The target is a siderophore-interacting protein C-terminal domain-containing protein from Microbacterium.

Target sequence: MTVSTDSPLFLFAGDSSDVPYVQATLERLPVDAFGHVFLEVATSVQIQSLRRPEGMSVHWLCRTDVGVDATMSPRGARLEAATRAWLSEWMCGSDSGPRIIWIGATTIPAMSRLHDEIHHHHAG

Starting nanobody, numbered sequentially along the chain: QVQLVETGGGLVQAGGSLRLSCAASGNIGIILDFGWYRQAPGKQRELVAAIYGNGRTNYADSVQGRFTISRDNAKNAVYLQMNSLTPEDTAVYFCNAEFFRDLITSGPREYWGQGTQVTVSS

Here is the predicted structure of the unmutated complex.
């Protein structure tokens, strides 16, 4: 019995509250997993090393740049932008294979709406 | 419609061996974990063995060294090789899997097979 043999592509998008879940899930992935993790944090001091398969890229999105003049972006703004850019790049065309998309940070209205938009389009 | 189907159960003499198989079918994204559980009459269901996506395994103390779990990711299947069986191994054995089913997911979901009977006679 065979499911698709095309390589699955993963996206995990969350904020600092999702880090424990994302860490645990990355450690359970197949060693040849490929995909991207976006984790929005307030500042770079929250960046940490995540054990993961080599093909999983982790991108930390800081709401504030370094330095005293930095403006802090609203919660979820950087995460939503990165996630939408990713969807535009990877969810086009007729490429086969599963796309596993996990959208966290759903207490943030923009991320909750994004989650629902993708779900309705996929389900409908 | 995700289904887990166990095969390979049956009657075997003490000291013998059996190999259980479980295949996942349906709308499956990617399987994170497989597990084998067992339930003897009047007892709680207990973990026998688990295998993760990275190949790591975990065994109950009572089966360590006698049972071997393995998986075939291309077939979405898990196997349990059971050696040196004793009457205490008699139980219904259940396949369990945790996996992402859909493109968009709130997280992996857990699924169970219907079970296969293993009976070890003395």
């Amino acid at each position: 019995m065979t499911v698709s043999t095309d390589s699955p592509l993963f996206l995990f998008a969350g904020d600092s509250s999702d880090v424990p879940y994302v860490q645990a899930t990355l450690e359970r992935l197949p060693v040849d997993a490929f995909g991207h993790v976006f984790l929005e944090v307030a500042t770079s001091v929250q960046i940490q090393s995540l054990r993961r398969p080599e093909g999983m890229s982790v991108h930390w999105l800081c709401r504030t740049d370094v330095g005293v003049d930095a403006t802090m972006s609203p919660r979820g703004a950087r995460l939503e932008a990165a996630t939408r850019a990713w969807l535009s790049e990877w969810m086009c065309g007729s490429d086969s294979g599963p796309r596993i998309i996990w959208i966290g940070a759903t207490t943030i209205p923009a991320m909750s709406r994004l989650h629902d938009e993708i779900h309705h389009h996929h389900a409908g | 419609q995700v289904q887990l189907v166990e095969t390979g159960g049956g009657l075997v003499q003490a000291g013998g061996s059996l190999r259980l198989s479980c295949a996942a079918s349906g709308n499956i994204g990617i399987i994170l974990d497989f597990g084998w559980y067992r339930q003897a009459p009047g007892k709680q269901r207990e973990l026998v063995a688990a295998i993760y996506g990275n190949g790591r395994t975990n065994y109950a103390d009572s089966v360590q060294g006698r049972f071997t779990i393995s998986r075939d990711n291309a077939k979405n299947a898990v196997y349990l090789q059971m050696n040196s069986l004793t009457p205490e191994d008699t139980a219904v054995y259940f396949c369990n899997a945790e996996f992402f089913r859909d493109l968009i997911t709130s997280g992996p979901r857990e699924y169970w097979g219907q079970g296969t009977q293993v009976t070890v006679s003395s």

All structures and binding outcomes here are computed predictions, and none was measured in an experiment.

Round 1 paired T105->M with G107->L in the nanobody's CDR3. T105 had packed against target W102 and shared a backbone hydrogen bond with target I101, while G107 only grazed target Y21 and W102. The variant was predicted to bind more weakly. It had no reliable pose, and either larger side chain may have crowded the loop.

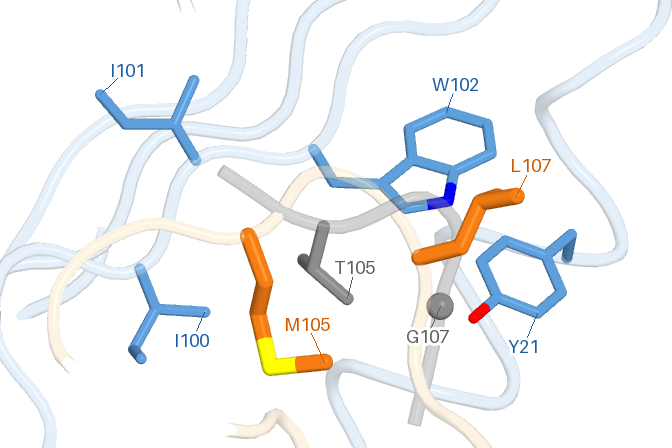
T105->M and G107->L near target Y21, I101 and W102, with old side chains in gray, new ones in orange and target residues in blue. Here and below, any dashes link polar atoms that lie close in one sampled model; the text follows the consensus of the predictions, so the two can differ.

Round 2 tried L32->F in CDR1, where the leucine rested against target R28 and L29. Computed binding went down. The model could not place the binder with confidence, hinting that hydrophobic character alone was not enough here.

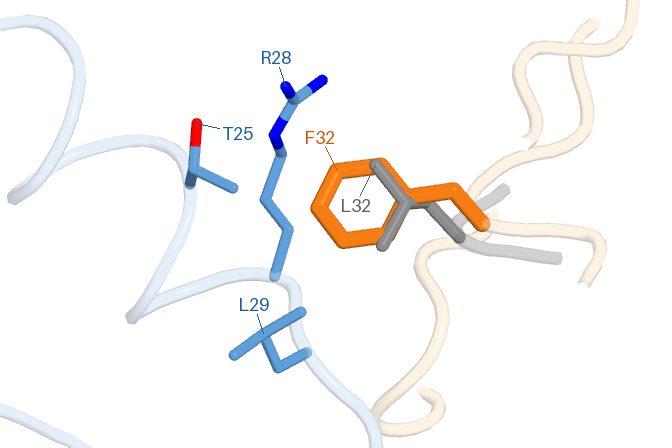
L32->F beside target T25, R28 and L29.

In round 3, L32->F was joined by G53->Y in CDR2. Alongside the leucine's contacts, the glycine had made a backbone hydrogen bond with target R28. The pair was expected to be a weaker binder than the parent. Its pose was uncertain, and since L32->F had already lost alone, the tyrosine's part was unclear.

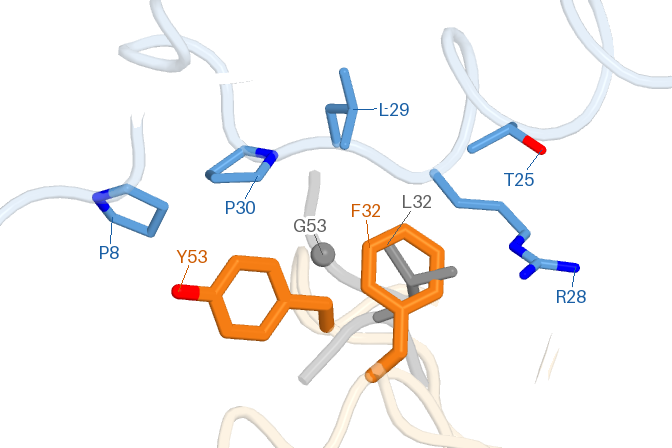
G53->Y and L32->F near target T25, R28, L29 and P30.

Round 4 combined I104->M and T105->W in CDR3. I104 had leaned on target helix residues I118 and H119, and T105 had lain along the target strand at I101 and W102. These mutations were predicted to diminish binding. No dependable pose emerged, perhaps because longer side chains made it harder for the backbones to pair.

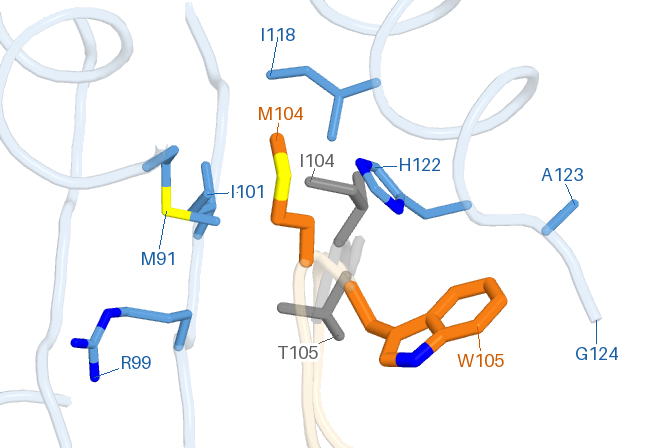
T105->W and I104->M near target R99, I101, I118 and H122.

Round 5 put a smaller residue against target R28 and L29 with L32->V. The nanobody was predicted to bind more weakly, without a well-defined pose. With both valine and phenylalanine falling short, leucine's particular reach and shape seemed to matter.

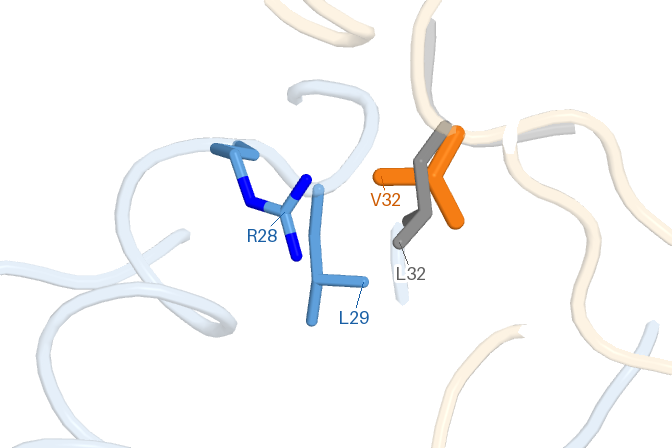
L32->V next to target R28 and L29.

Round 6 coupled G29->A, at a CDR1 position with no lasting target contact, with L32->F at the spot touching target R28 and L29. Computed binding fell sharply. The pose was unresolved, but the drop exceeded that of L32->F alone, suggesting that the loop benefited from glycine's backbone freedom.

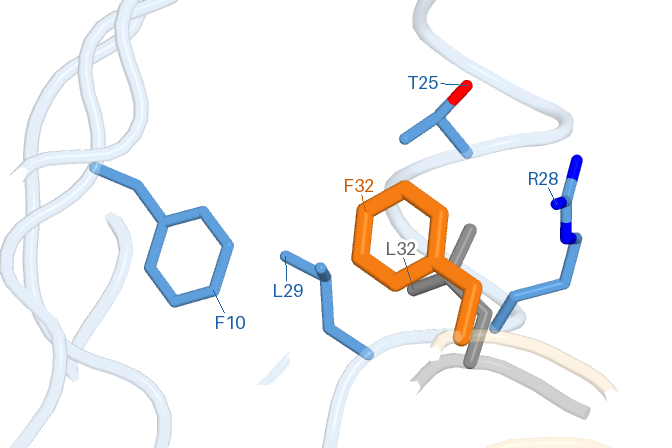
L32->F among target F10, T25, R28 and L29.

Round 7 brought I30->F in CDR1 and P108->A in CDR3. I30 had sat on a hydrophobic patch of target P8, F10, P30 and I100, and P108 against target Y21. This variant was predicted to bind more tightly and became the parent. F30 covered the same patch apart from P8, and A108 formed a backbone hydrogen bond to Y21, although binder L32 let go of target L29 and binder F100 of target F10. An aromatic ring may have suited the patch, or removing proline may have freed the backbone.

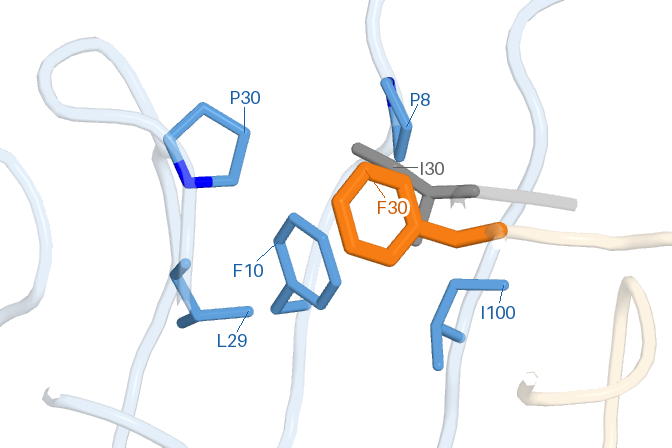
I30->F at target P8, F10, P30 and I100.

Round 8 tested F30->L with N54->W. F30 had covered target F10, P30 and I100, while N54, in CDR2, had hydrogen-bonded to the backbone of target E27 and R28. The result was expected to be a much weaker binder. It lacked a trustworthy pose, possibly from losing the ring at 30 or forcing a bulky residue into a small polar site.

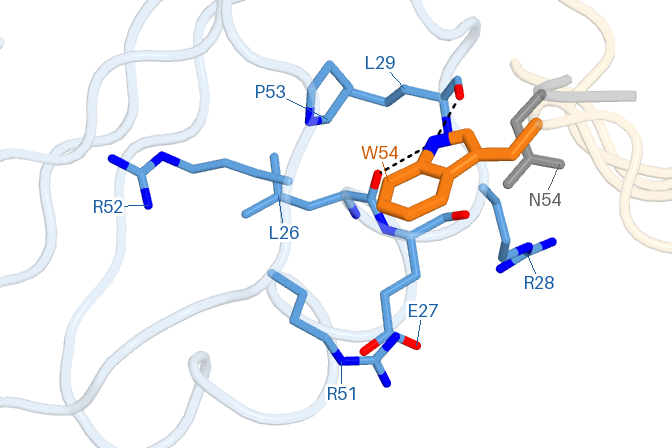
N54->W near target E27, R28 and L29.

Round 9 made L32->F, N54->T and L103->F together. L32 had touched target T25 and R28, and N54 had bonded to the backbone of E27 and R28. In CDR3, L103 had packed on target M91, R99 and H122 and paired its backbone with R99 and I101. Predicted binding went down. F32 added contact with target L29, so a ring could fit there, but T54 made only glancing contact and F103 lost the bond to I101. Binder G53's bond to R28 and F100's contact with target F12 also disappeared. The extra packing apparently could not repay these losses.

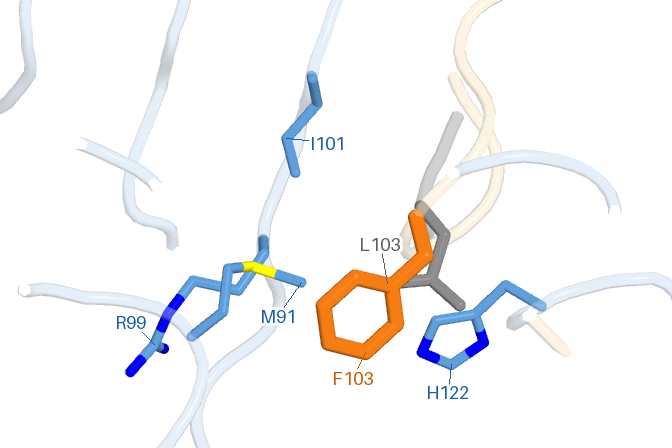
L103->F beside target M91, R99, I101 and H122.

The mutations of round 10 were F30->R, I104->Y and G107->S. F30 had occupied the hydrophobic patch, I104 had met target H115, I118 and H119, and G107 had brushed target Y21 and W102. The set was predicted to diminish binding greatly. No convincing pose was found. A charge on the nonpolar patch was a plausible cause, as was a large ring against the helix.

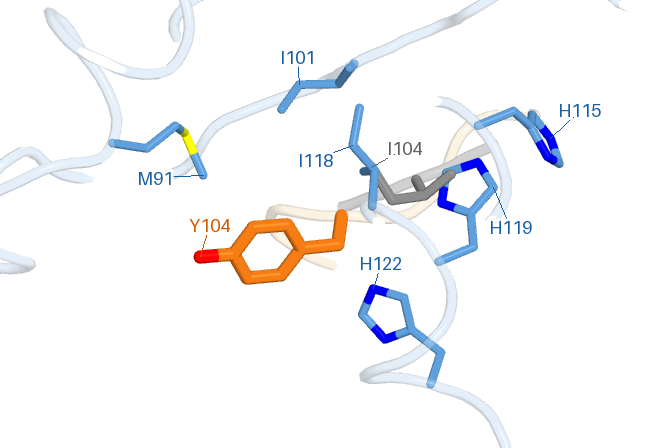
I104->Y near target I101, H115, I118 and H119.

Round 11 changed only I104->V, trimming a carbon from the side chain that faced target H115, I118 and H119. Computed binding went up, and the valine was carried forward. It kept those contacts and also reached target I101, probably because a shorter side chain could settle between helix and strand.

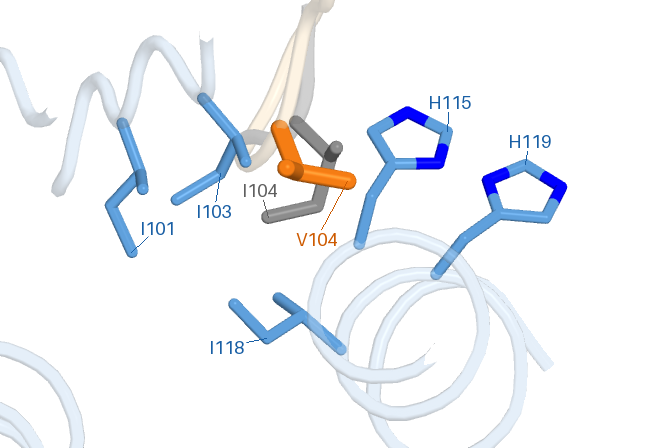
I104->V among target I101, H115, I118 and H119.

Round 12 introduced L103->G, S106->T and A108->L in CDR3. In this parent, L103 had packed on target I118 and H122 and paired its backbone with R99 and I101. S106 had skimmed the target around W102 and H115, and A108 had rested on Y21. The combination was expected to be a stronger binder and took over as parent. G103 kept the backbone bonds, binder T106 made a backbone hydrogen bond to W102 and packed on H115, and L108 touched the target only lightly. Binder V104 gained contact with target I103, while binder E98 lost its salt bridge to target R28. The loop may have seated more closely along the strand, though no single mutation could be credited.

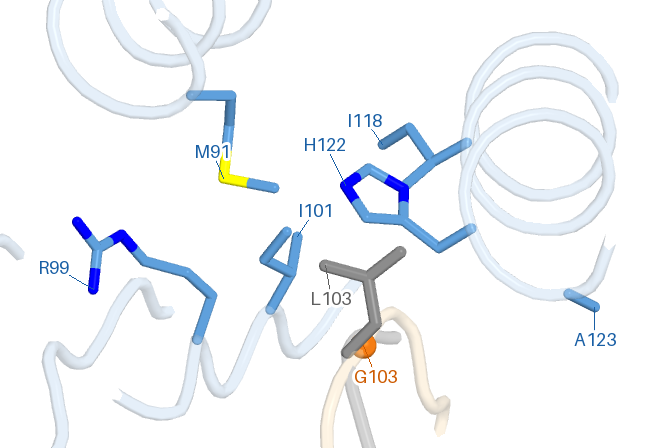
L103->G near target R99, I101, I118 and H122.

Round 13 applied F30->S and L32->Y in CDR1, replacing the ring on target F10, P30 and I100 and the leucine on target R28 and L29. The variant was predicted to bind far more weakly. Its placement was uncertain, but serine would likely have left the hydrophobic patch bare, and tyrosine resembled the phenylalanine already tried at 32.

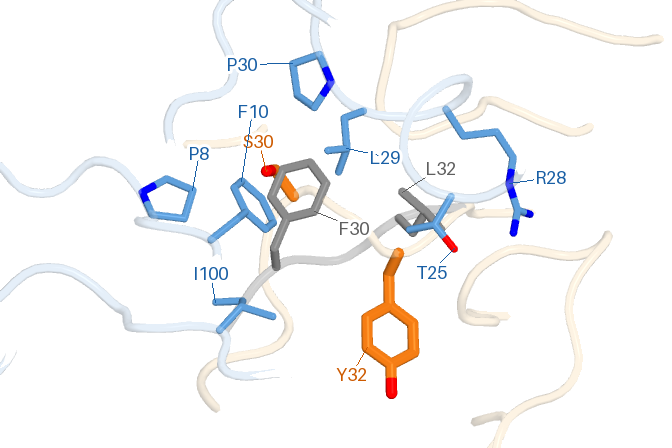
F30->S and L32->Y laid onto the parent's pose, near target F10, R28, L29, P30 and I100.

In round 14, L32->P came with D102->Y. L32 had contacted target R28 and L29, while D102, in CDR3, had packed on target P98 and hydrogen-bonded to the backbone of R99. Computed binding dropped steeply, and no firm pose was obtained. Proline could have distorted CDR1, and tyrosine probably could not reproduce the aspartate's bond.

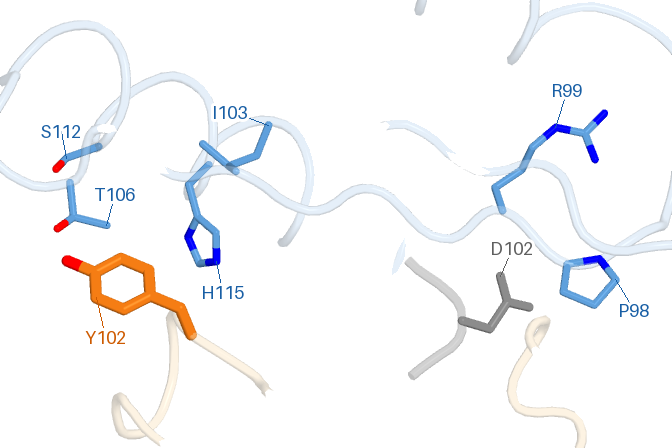
D102->Y laid onto the parent's pose, near target P98 and R99.

Round 15 removed one hydroxyl and added another with Y52->F in CDR2 and F99->Y in CDR3. Y52 had packed against target R28, and F99 had no consistent target contact. The swaps were predicted to boost binding, and both were kept. F52 still lay on R28 and Y99 still had no steady partner, so the contacts did not explain the gain.

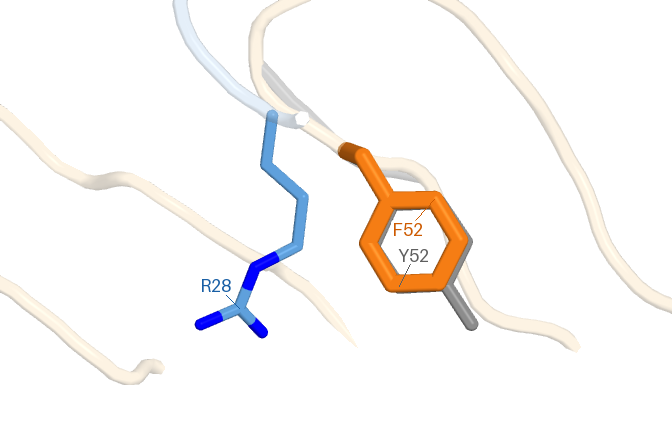
Y52->F against target R28.

Round 16 combined G53->A, T106->N and G107->F. G53 had shared a backbone bond with target R28, binder T106 had bonded to target W102 and packed on the target's own T106, and G107 had grazed Y21 and W102. This design was expected to be a far weaker binder. A53 touched target P30 but lost the R28 bond, and F107 made little contact. N106 gained a backbone bond to target I101, yet binder G103 and V104 lost their hold on that residue, and F100 left target F12. Added bulk may have shifted both loops.

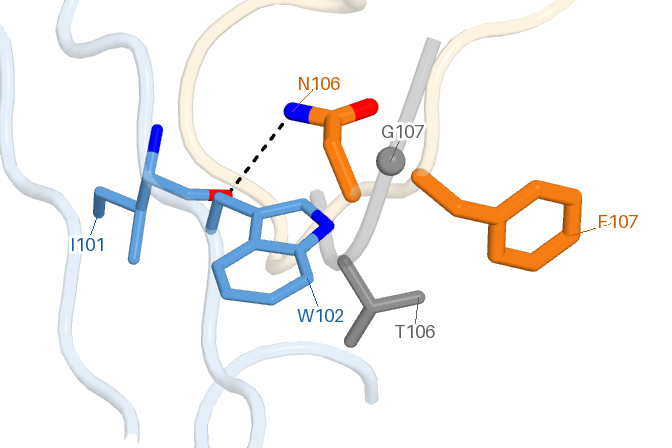
T106->N and G107->F near target I101 and W102, with the parent laid onto the new pose.

Round 17 tried L32->N, G103->T and V104->I. L32 had packed on target R28 and L29, G103 had paired with the backbone of R99 and I101, and V104 had nestled among I101, I103, H115, I118 and H119. Predicted binding went down heavily. N32 traded its packing for a hydrogen bond to the R28 backbone, T103 lost the R99 bond, and I104 held only I118 and H119. Binder F30 slipped off target F10 and I100, and F100 off F12. As in round 16, the E98 salt bridge returned, apparently too little to offset the lost packing.

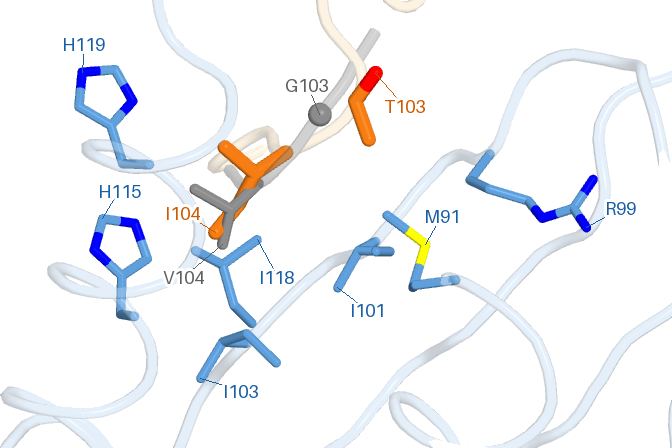
V104->I and G103->T near target R99, I101, I103, H115, I118 and H119.

The best design was the one from round 15, carrying I30->F, Y52->F, F99->Y, L103->G, I104->V, S106->T and P108->L relative to the start. It was predicted to bind much more tightly than the starting nanobody, with a confidently modelled interface.

Final sequence: QVQLVETGGGLVQAGGSLRLSCAASGNIGFILDFGWYRQAPGKQRELVAAIFGNGRTNYADSVQGRFTISRDNAKNAVYLQMNSLTPEDTAVYFCNAEYFRDGVTTGLREYWGQGTQVTVSS

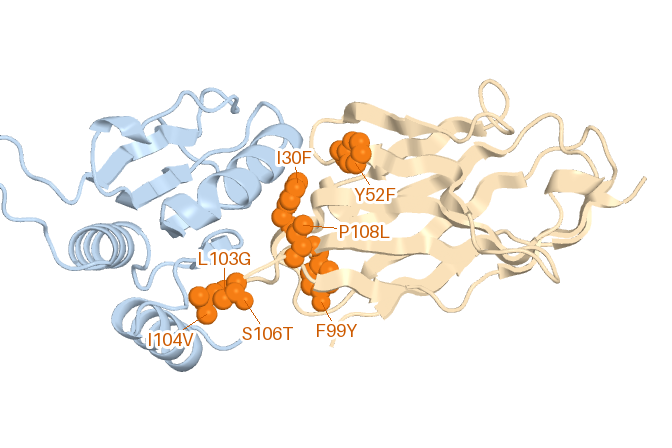
The final complex, with the target in pale blue, the binder in pale orange and side chains that differ from the start as orange spheres.

For this target, the predictions favored a CDR3 that paired its backbone with the strand from target R99 to I103, using D102, G103, T105 and T106 in the binder. Position 104 did best with a compact hydrophobic valine between that strand and the helix bearing H115, I118 and H119, the only gain traced to a single mutation. Binder F30 and F100 laid aromatic rings over the nonpolar surface around target F10, F12, P30 and I100, and every variant that lost the F100 contact with F12 fared worse.

Around target R28, the favored arrangement was leucine at binder position 32, a salt bridge from D33, an aromatic ring at 52, and G53 and N54 bonding to the target backbone. The E98 salt bridge appeared dispensable. The predictions argued against replacing L32 and, on the less direct evidence of combined mutations, against polar or charged residues at 30, larger side chains at 104 and 105, and giving up the glycines at 29, 53 and 107.